# Fitting a Helical Minibinder to a DUF4410 Protein

How do you bind a surface that mixes charged side chains, aromatic rings and glycine-rich loops? Polar groups give up water when they are covered and need partners in return, while nonpolar groups need a matching shape. That is the problem posed by our target, a bacterial DUF4410 domain-containing protein.

Here is the target sequence: MLLAGAAGGIRWTPPKSWKAQPERPMRAATYTVPAAPGDAEPGECAVFYFGPGQGGGVDENIRRWIGQFSAVDGKPATRAASVRGMKVTHIDVSGSYAGMGGPMAPARTPKPGYRLLGAIIEGPEGAVFFKLTGPAKTVAAARAEFEAMIESAAKG

And here is our starting minibinder, 85 residues long: MTREERVKVVREELSRKRSIALNKAEELFPVEVTEEEAKAFFRHKGTISYHIRKLDKGDDEEVKREVDKALFKFLKLYEKVMKRN

A model of the two together, with the target as the first chain:
């Protein structure tokens, strides 16, 4: 059974292969993304909603997410899209990722070979932020599923 | 410096302060917070954004003060939660 996610006046359908984590007060949703063959750890797709008008501008958040990398490989890529009349901004950045804080990350060592695929959907109650992070092969394997989830977004 | 240029500089400064709060909010996922703490985090973040939106109409120094107060409250709560874990 697929459970739709919802936040900020939009709903989306997560990929079947992604496992939803229990709800947390600080996040709209969190999904564990299966590790690709050869990767030692899974990916994570986190969905954030900060309230109407609360999360800052799209460009501000793109820069913020890029700043979570201690080193960036190549050039970050952005692109604009639209889903059912809602503006979507995508970001794709690879490198050494340091934004994975918390008690499981002692000394906060950056993780090389990581990739972030982000999508910011400007919905009827403000922006909803979709952030897929993980080892590069795992994120690459999940990219089509991530994009399908973003394309599934609808008001409601 | 024109008013427009000054407002742009101040907006960039305050947006960096907002980014600090947003990065901390993203880092709280593995950490246990109560519902009341989550509401307080969202309220303090909301206050930051509220005052930044008033920059075009308001007194720059008042806006800076209110953003600093809200960020301080957010970071104080963040430290409390992180110490507990």
């Amino acid at each position: 059974m697929l459970l739709a996610g919802a936040a900020g006046g939009i709903r989306w359908t997560p990929p079947k292969s992604w496992k939803a984590q229990p709800e947390r007060p600080m996040r709209a949703a969190t999904y564990t993304v299966p590790a690709a063959p050869g990767d030692a750890e899974p990916g994570e797709c986190a969905v954030f909603y900060f309230g109407p008008g609360q999360g800052g501008g799209v460009d501000e958040n793109i820069r913020r997410w890029i700043g979570q990398f201690s080193a960036v490989d190549g050039k970050p890529a952005t692109r604009a899209a639209s889903v059912r009349g809602m503006k979507v901004t995508h970001i794709d950045v690879s490198g050494s990722y340091a934004g994975m804080g918390g008690p499981m990350a002692p000394a906060r060592t950056p993780k090389p070979g990581y990739r972030l695929l982000g999508a910011i959907i400007e919905g009827p109650e403000g922006a909803v932020f979709f952030k897929l992070t993980g080892p590069a092969k795992t994120v690459a394997a999940a990219r089509a599923e991530f994009e399908a989830m973003i394309e599934s977004a609808a008001k409601g | 410096m024109t008013r427009e240029e000054r407002v742009k500089v101040v907006r960039e400064e305050l947006s960096r302060k907002r980014s600090i709060a947003l990065n901390k909010a993203e880092e709280l996922f593995p950490v246990e917070v109560t519902e009341e703490e989550a509401k307080a985090f969202f309220r303090h973040k909301g206050t930051i954004s509220y005052h930044i939106r008033k920059l075009d109409k308001g007194d720059d120094e008042e806006v800076k003060r209110e953003v600093d107060k809200a960020l301080f409250k957010f970071l104080k709560l963040y430290e409390k939660v992180m110490k507990r874990n």

Every structure and binding outcome we discuss is a computational estimate, and none has been measured. We compare each mutant with the parent sequence, meaning the best design so far, and carry a substitution forward only if it raises predicted affinity.

## Helix 1 and the face it meets

We begin with P30N in the binder's helix 1, and predicted affinity is higher. The proline rests against the target's P103, whereas the asparagine forms a hydrogen bond with the target's R27. Nearby, the binder's F29 shifts away from target R24 and T30 toward M26 and F48. The benefit may come from the new bond, from relieving proline's constraint on the backbone, or from both. N30 joins the parent sequence.

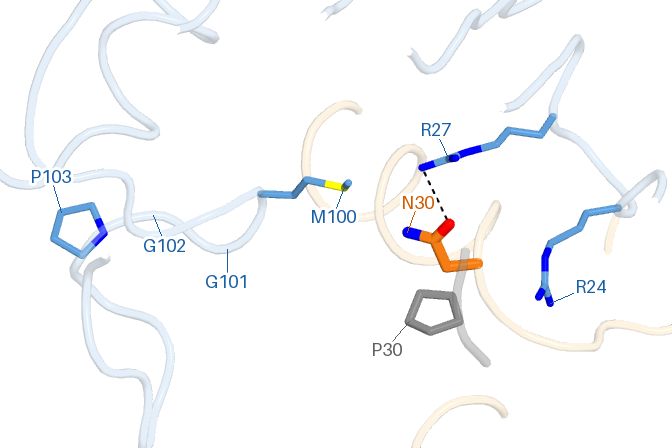
P30N is shown with the old side chain in gray, the new one in orange, and target residues including R24, R27 and P103 in blue. Each close-up shows one of several predicted models, with close polar atoms joined by dashes; the discussion ignores those that don't recur across predictions.

With E26D, predicted affinity is far lower. Consider what the glutamate does: it forms salt bridges with the target's R64 and K131, hydrogen-bonds to W65 and Q68, and lies against F48 and M100. Aspartate keeps the charge but is one methylene shorter, so it may be unable to reach those partners. The mutant has no reliably modelled binding arrangement, so we cannot say which contacts survive.

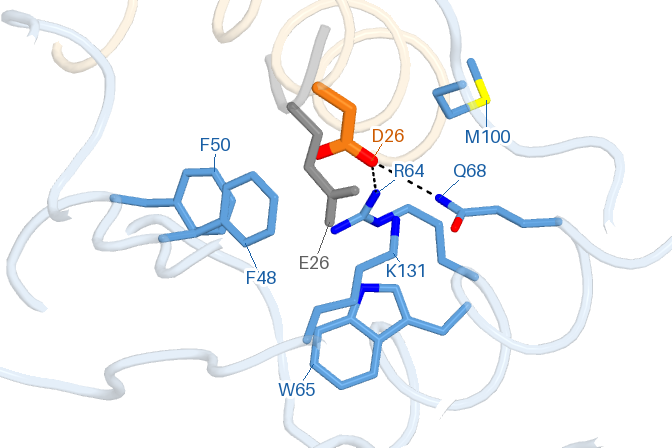
E26D appears among target residues F48, R64, W65, Q68 and K131.

L22S leaves predicted affinity about the same. Leucine touches the target's F50 and R64, and serine keeps only R64. Elsewhere, the binder's K45 loses a hydrogen bond to the backbone of target F50, while the binder's S15 gains one to target E60. These changes may offset each other, or leucine's bulk may add little. We keep L22.

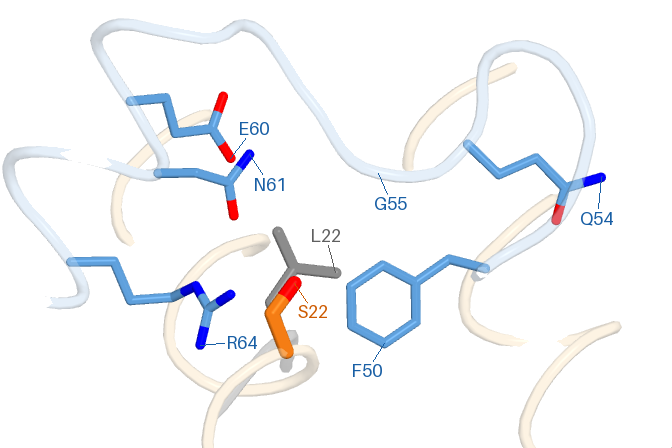
L22S is seen with the target's F50, N61 and R64.

For F29D, predicted affinity is lower. The phenylalanine sits against target M26, R27 and F48. Aspartate makes salt bridges with the target's R24 and R27 and a backbone hydrogen bond to R24, but it also comes close to the target's negatively charged E44. That repulsion, along with the cost of stripping water from a carboxylate, plausibly outweighs the new bonds.

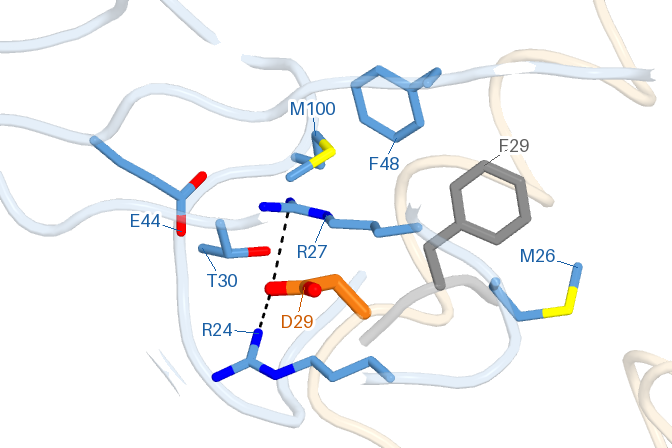
F29D is drawn with target residues R24, M26, R27, E44 and F48.

Now take R18K, where predicted affinity is far lower. The arginine lies against target G56 and forms a salt bridge with E60; lysine only grazes Q54 and G56. The binder's S49 and R53, on helix 2, also lose their hydrogen bonds to the target backbone. Positive charge alone is apparently insufficient, and arginine's longer reach and flat guanidinium group may help seat both helices.

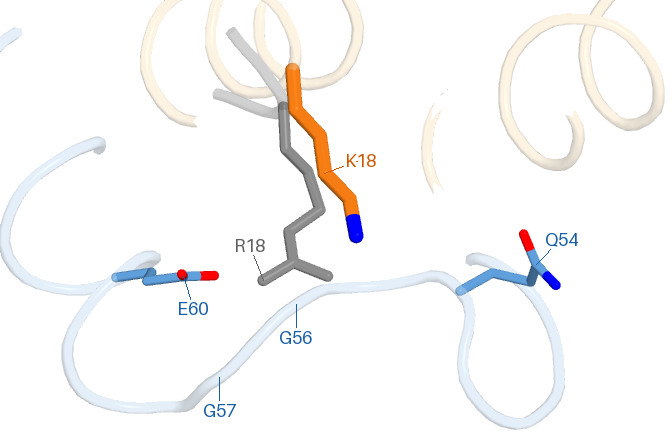
R18K is shown beside the target's Q54, G56, G57 and E60.

Predicted affinity is essentially unchanged for E12F. The glutamate has no consistent partner on the target, while the phenylalanine reaches target R63. An aromatic ring can pair well with arginine, but here, at the rim of the interface, the contact may be too exposed to matter. E12 stays.

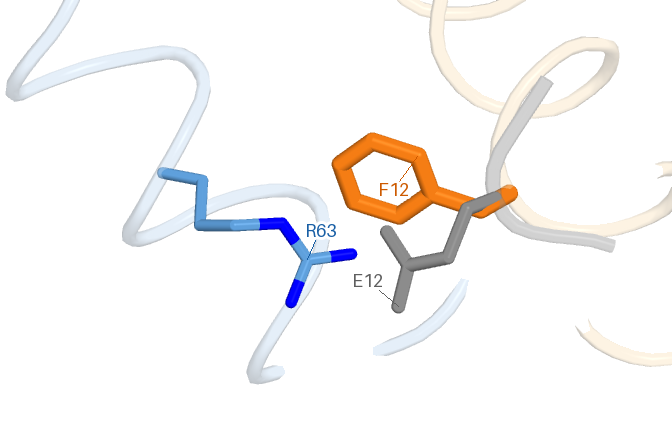
E12F appears with the target's R63.

S19A gives lower predicted affinity. Both serine and alanine sit against the target's R64, so the contacts do not explain the difference. The hydroxyl may suit this polar neighborhood better than a bare methyl group, though that is only an inference.

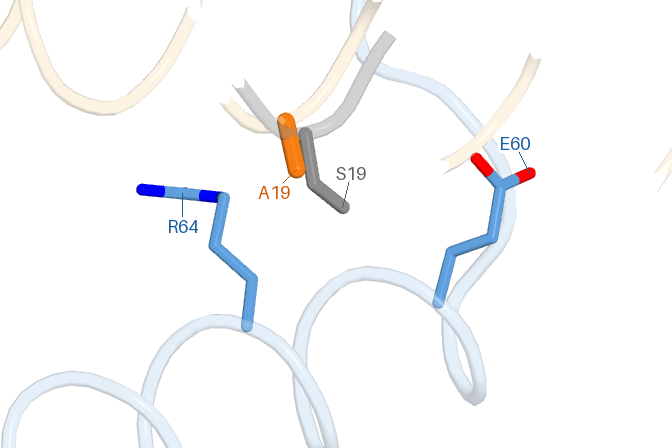
S19A is drawn alongside target E60 and R64.

One helical turn along, N23Q makes predicted affinity far lower. Asparagine hydrogen-bonds to the target's R64 and Q68 and to the backbone of M100. Glutamine keeps the bonds to R64 and Q68 but loses the backbone bond. Contacts also shift along the helix, with the binder's S19 slipping off target R64 and its F29 off target M26. The extra methylene seems to disturb the fit beyond its own position.

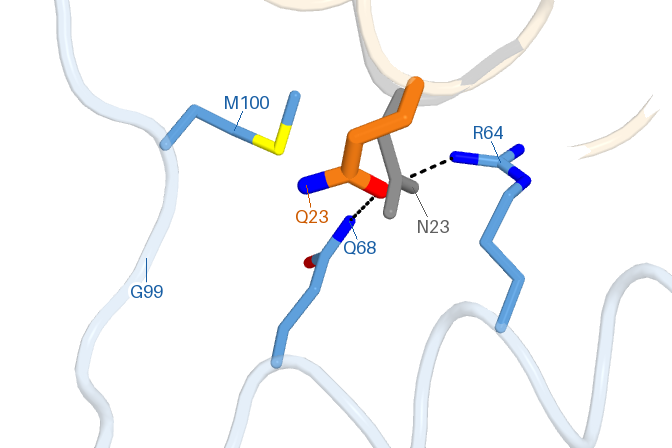
N23Q is seen with target residues R64, Q68, G99 and M100.

Back at position 22, L22H has far lower predicted affinity. Histidine retains leucine's contacts with target F50 and R64, adds G55, and hydrogen-bonds to N61 and the backbone of Q54. The binder's K45 loses its bond to the target backbone, but that also happens with the tolerated serine. A likelier explanation is that a rigid, polar ring is costly to bury here, even when it finds partners.

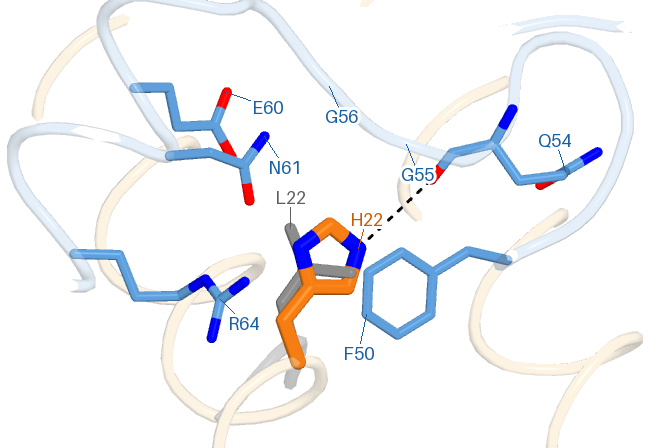
L22H appears among the target's F50, Q54, G55, N61 and R64.

## The C-terminal end of helix 1

With F29G, predicted affinity is far higher. Removing the ring gives up its contacts with target M26, R27 and F48, and glycine makes a backbone hydrogen bond to target R24. Aspartate makes that bond too, so the bond alone cannot be the explanation. Glycine probably allows a close backbone approach with neither bulk to accommodate nor a charge beside target E44. The parent sequence now carries G29 and N30.

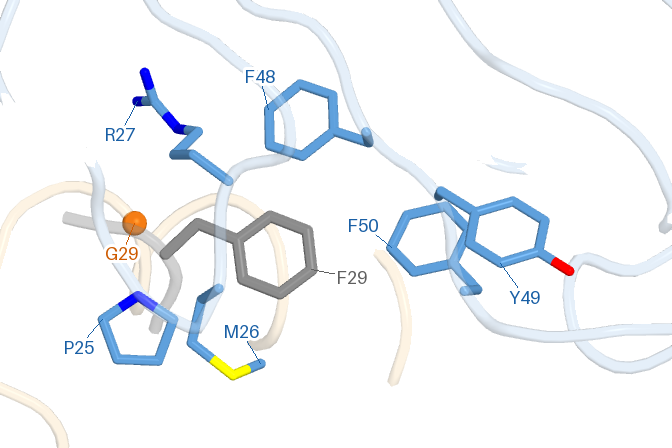
F29G is shown with target residues P25, M26, R27 and F48.

On this background, E26A yields far lower predicted affinity. Alanine still touches target F48 and M100 and gains a backbone hydrogen bond to R27, but the polar links to R64, K131, W65 and Q68 are gone. The binder's G29 also loses its bond to target R24. Together with E26D, this suggests that the site needs both a carboxylate and the length to deliver it.

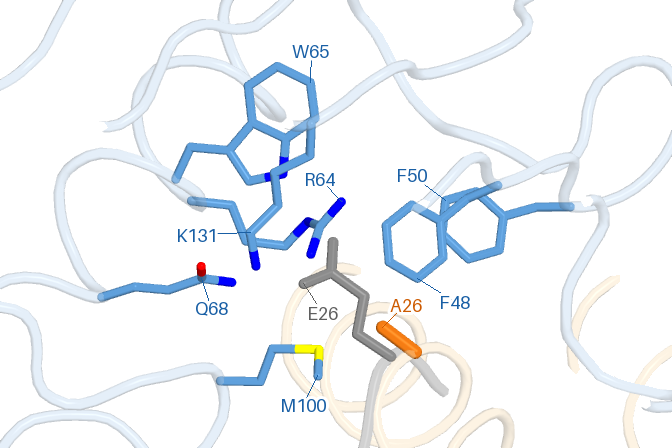
E26A is drawn among the target's F48, R64, W65, Q68 and K131.

Predicted affinity is far lower for L28F. Either side chain contacts the target's M26, but with phenylalanine the binder's V33 moves from target M26 to P25. The larger ring may disrupt the fit around the methionine, although so modest a change in contacts does not account for the size of the loss.

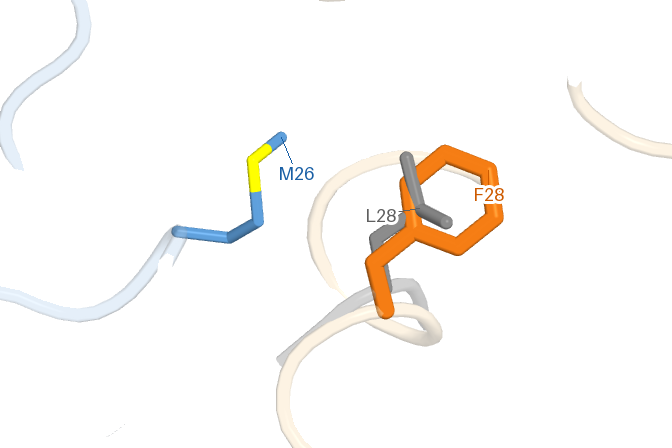
L28F appears beside target M26.

## Helix 2 and the target's loops

R53K, in helix 2, has about the same predicted affinity as the parent sequence. Arginine donates a hydrogen bond to the backbone of target G53, while lysine finds no lasting contact. That bond appears dispensable, perhaps because water readily replaces it. Compare R18K: the same chemical swap has very different consequences in different surroundings. We retain R53.

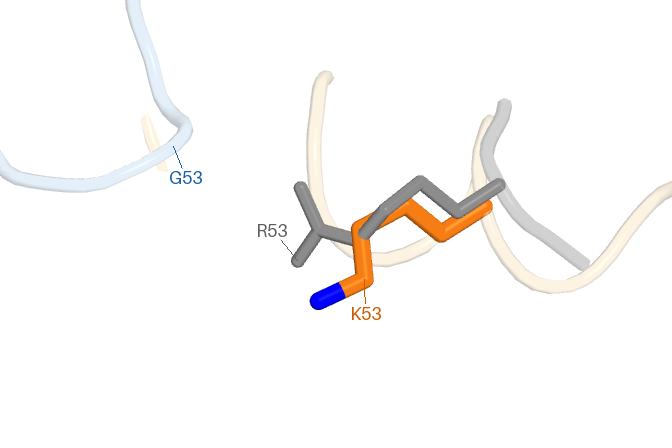
R53K is shown with the target's G53.

E35R makes no appreciable difference to predicted affinity. The glutamate leans on target P25, and arginine only brushes it. Proline offers no charge to pair with, which may be why reversing the binder's charge matters so little.

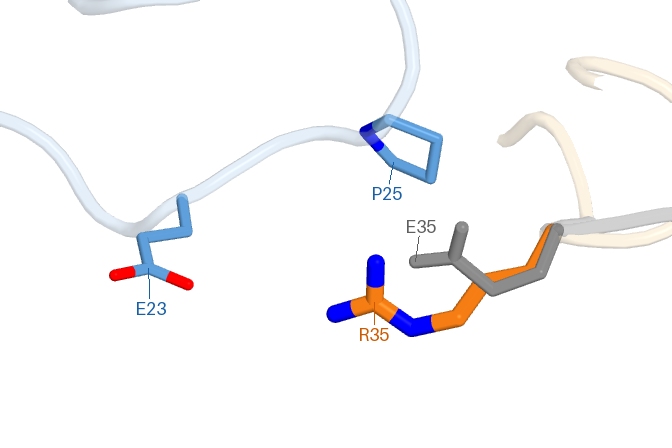
E35R is seen near target residues E23 and P25.

At the same position, E35F leaves predicted affinity roughly level. The ring only skims target P25, giving less contact than the glutamate does. Since acidic, basic and aromatic side chains fare alike, position 35 probably contributes little, and E35 stays.

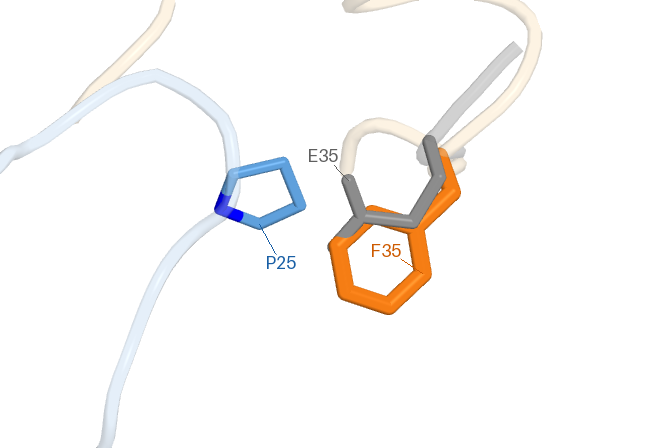
E35F is drawn next to the target's P25.

Over on helix 1, E27K gives similar predicted affinity. In the parent sequence, the glutamate touches target M100 and G101 and hydrogen-bonds to the G101 backbone. Lysine gives these up and sits near the target's positive R108. Meanwhile, the binder's E26 and N30 gain backbone hydrogen bonds to target R27 and R24, respectively, which may compensate. The substitution is not carried forward.

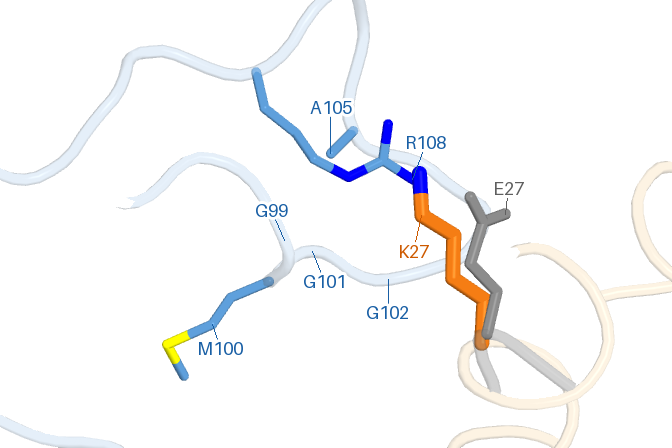
E27K appears with target residues M100, G101 and R108.

For F41Y, in helix 2, predicted affinity is lower. Both rings rest on the target's M26, so that contact does not distinguish them. Elsewhere, the binder's E27 loses its bond to target G101, but it does so in neutral mutants too. Perhaps tyrosine's hydroxyl is awkward to accommodate in this nonpolar cluster.

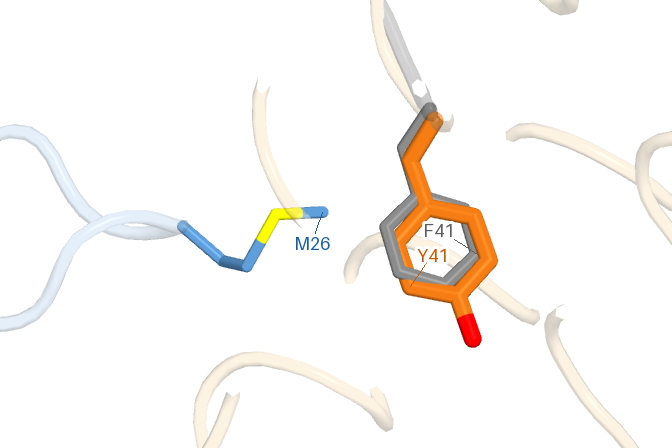
F41Y is shown against target M26.

K45I results in higher predicted affinity. The lysine lies against target F50, whereas isoleucine contacts Q54. The binder's S49 also settles against target Q54, and farther away its V31 and M82 both meet target P103. A compact, uncharged side chain may let the whole binder seat a little differently, so the benefit need not be purely local. We keep I45.

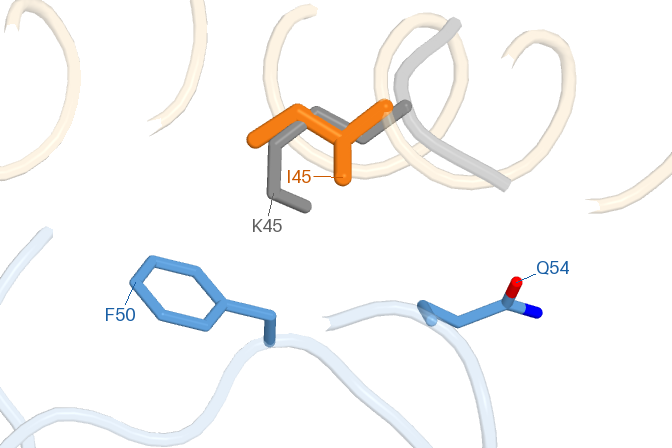
K45I is seen with the target's F50 and Q54.

## The interface as a whole

The best design of the series combines F29G, P30N and K45I, and its predicted affinity is far higher than that of the start. Its interface is modelled with confidence.

Here is its sequence: MTREERVKVVREELSRKRSIALNKAEELGNVEVTEEEAKAFFRHIGTISYHIRKLDKGDDEEVKREVDKALFKFLKLYEKVMKRN

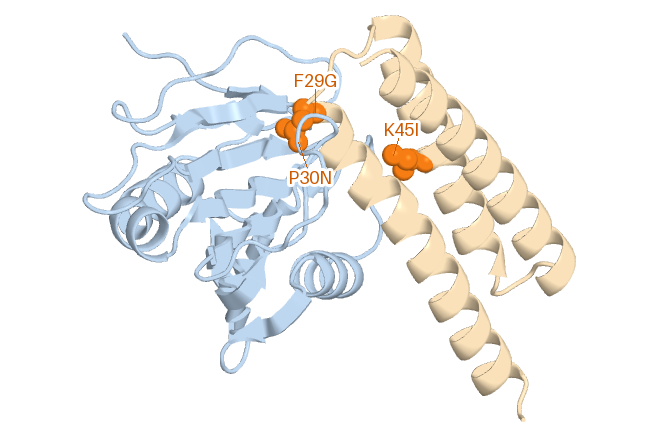
The whole complex shows the target in pale blue and the binder in pale orange, with the side chains that differ from the start as orange spheres.

So what does this target want from a binder? The predictions favor precisely sized polar side chains along helix 1. Glutamate at 26 reaches the target's R64, K131, W65 and Q68. Asparagine at 23 bonds to target R64 and Q68, and arginine at 18 pairs with target E60. Even close chemical relatives fare far worse at these positions. Between them, serine is preferred to alanine at 19.

Facing the target loop that carries R24 and R27, the predictions favor glycine at binder position 29 and asparagine at 30. Around the target's M26, they favor a nonpolar cradle, with leucine at 28 and phenylalanine at 41. Beside target Q54, isoleucine at 45 is preferred to lysine. Binder positions 12, 27, 35 and 53 tolerate the substitutions tried, and 22 accepts leucine or serine.

The predictions argue against histidine at 22, aspartate or phenylalanine at 29, an aromatic ring at 28 and an added hydroxyl at 41. Above all, they favor preserving the reach and chemistry of the binder's R18, N23 and E26, while leaving position 29 free of a side chain.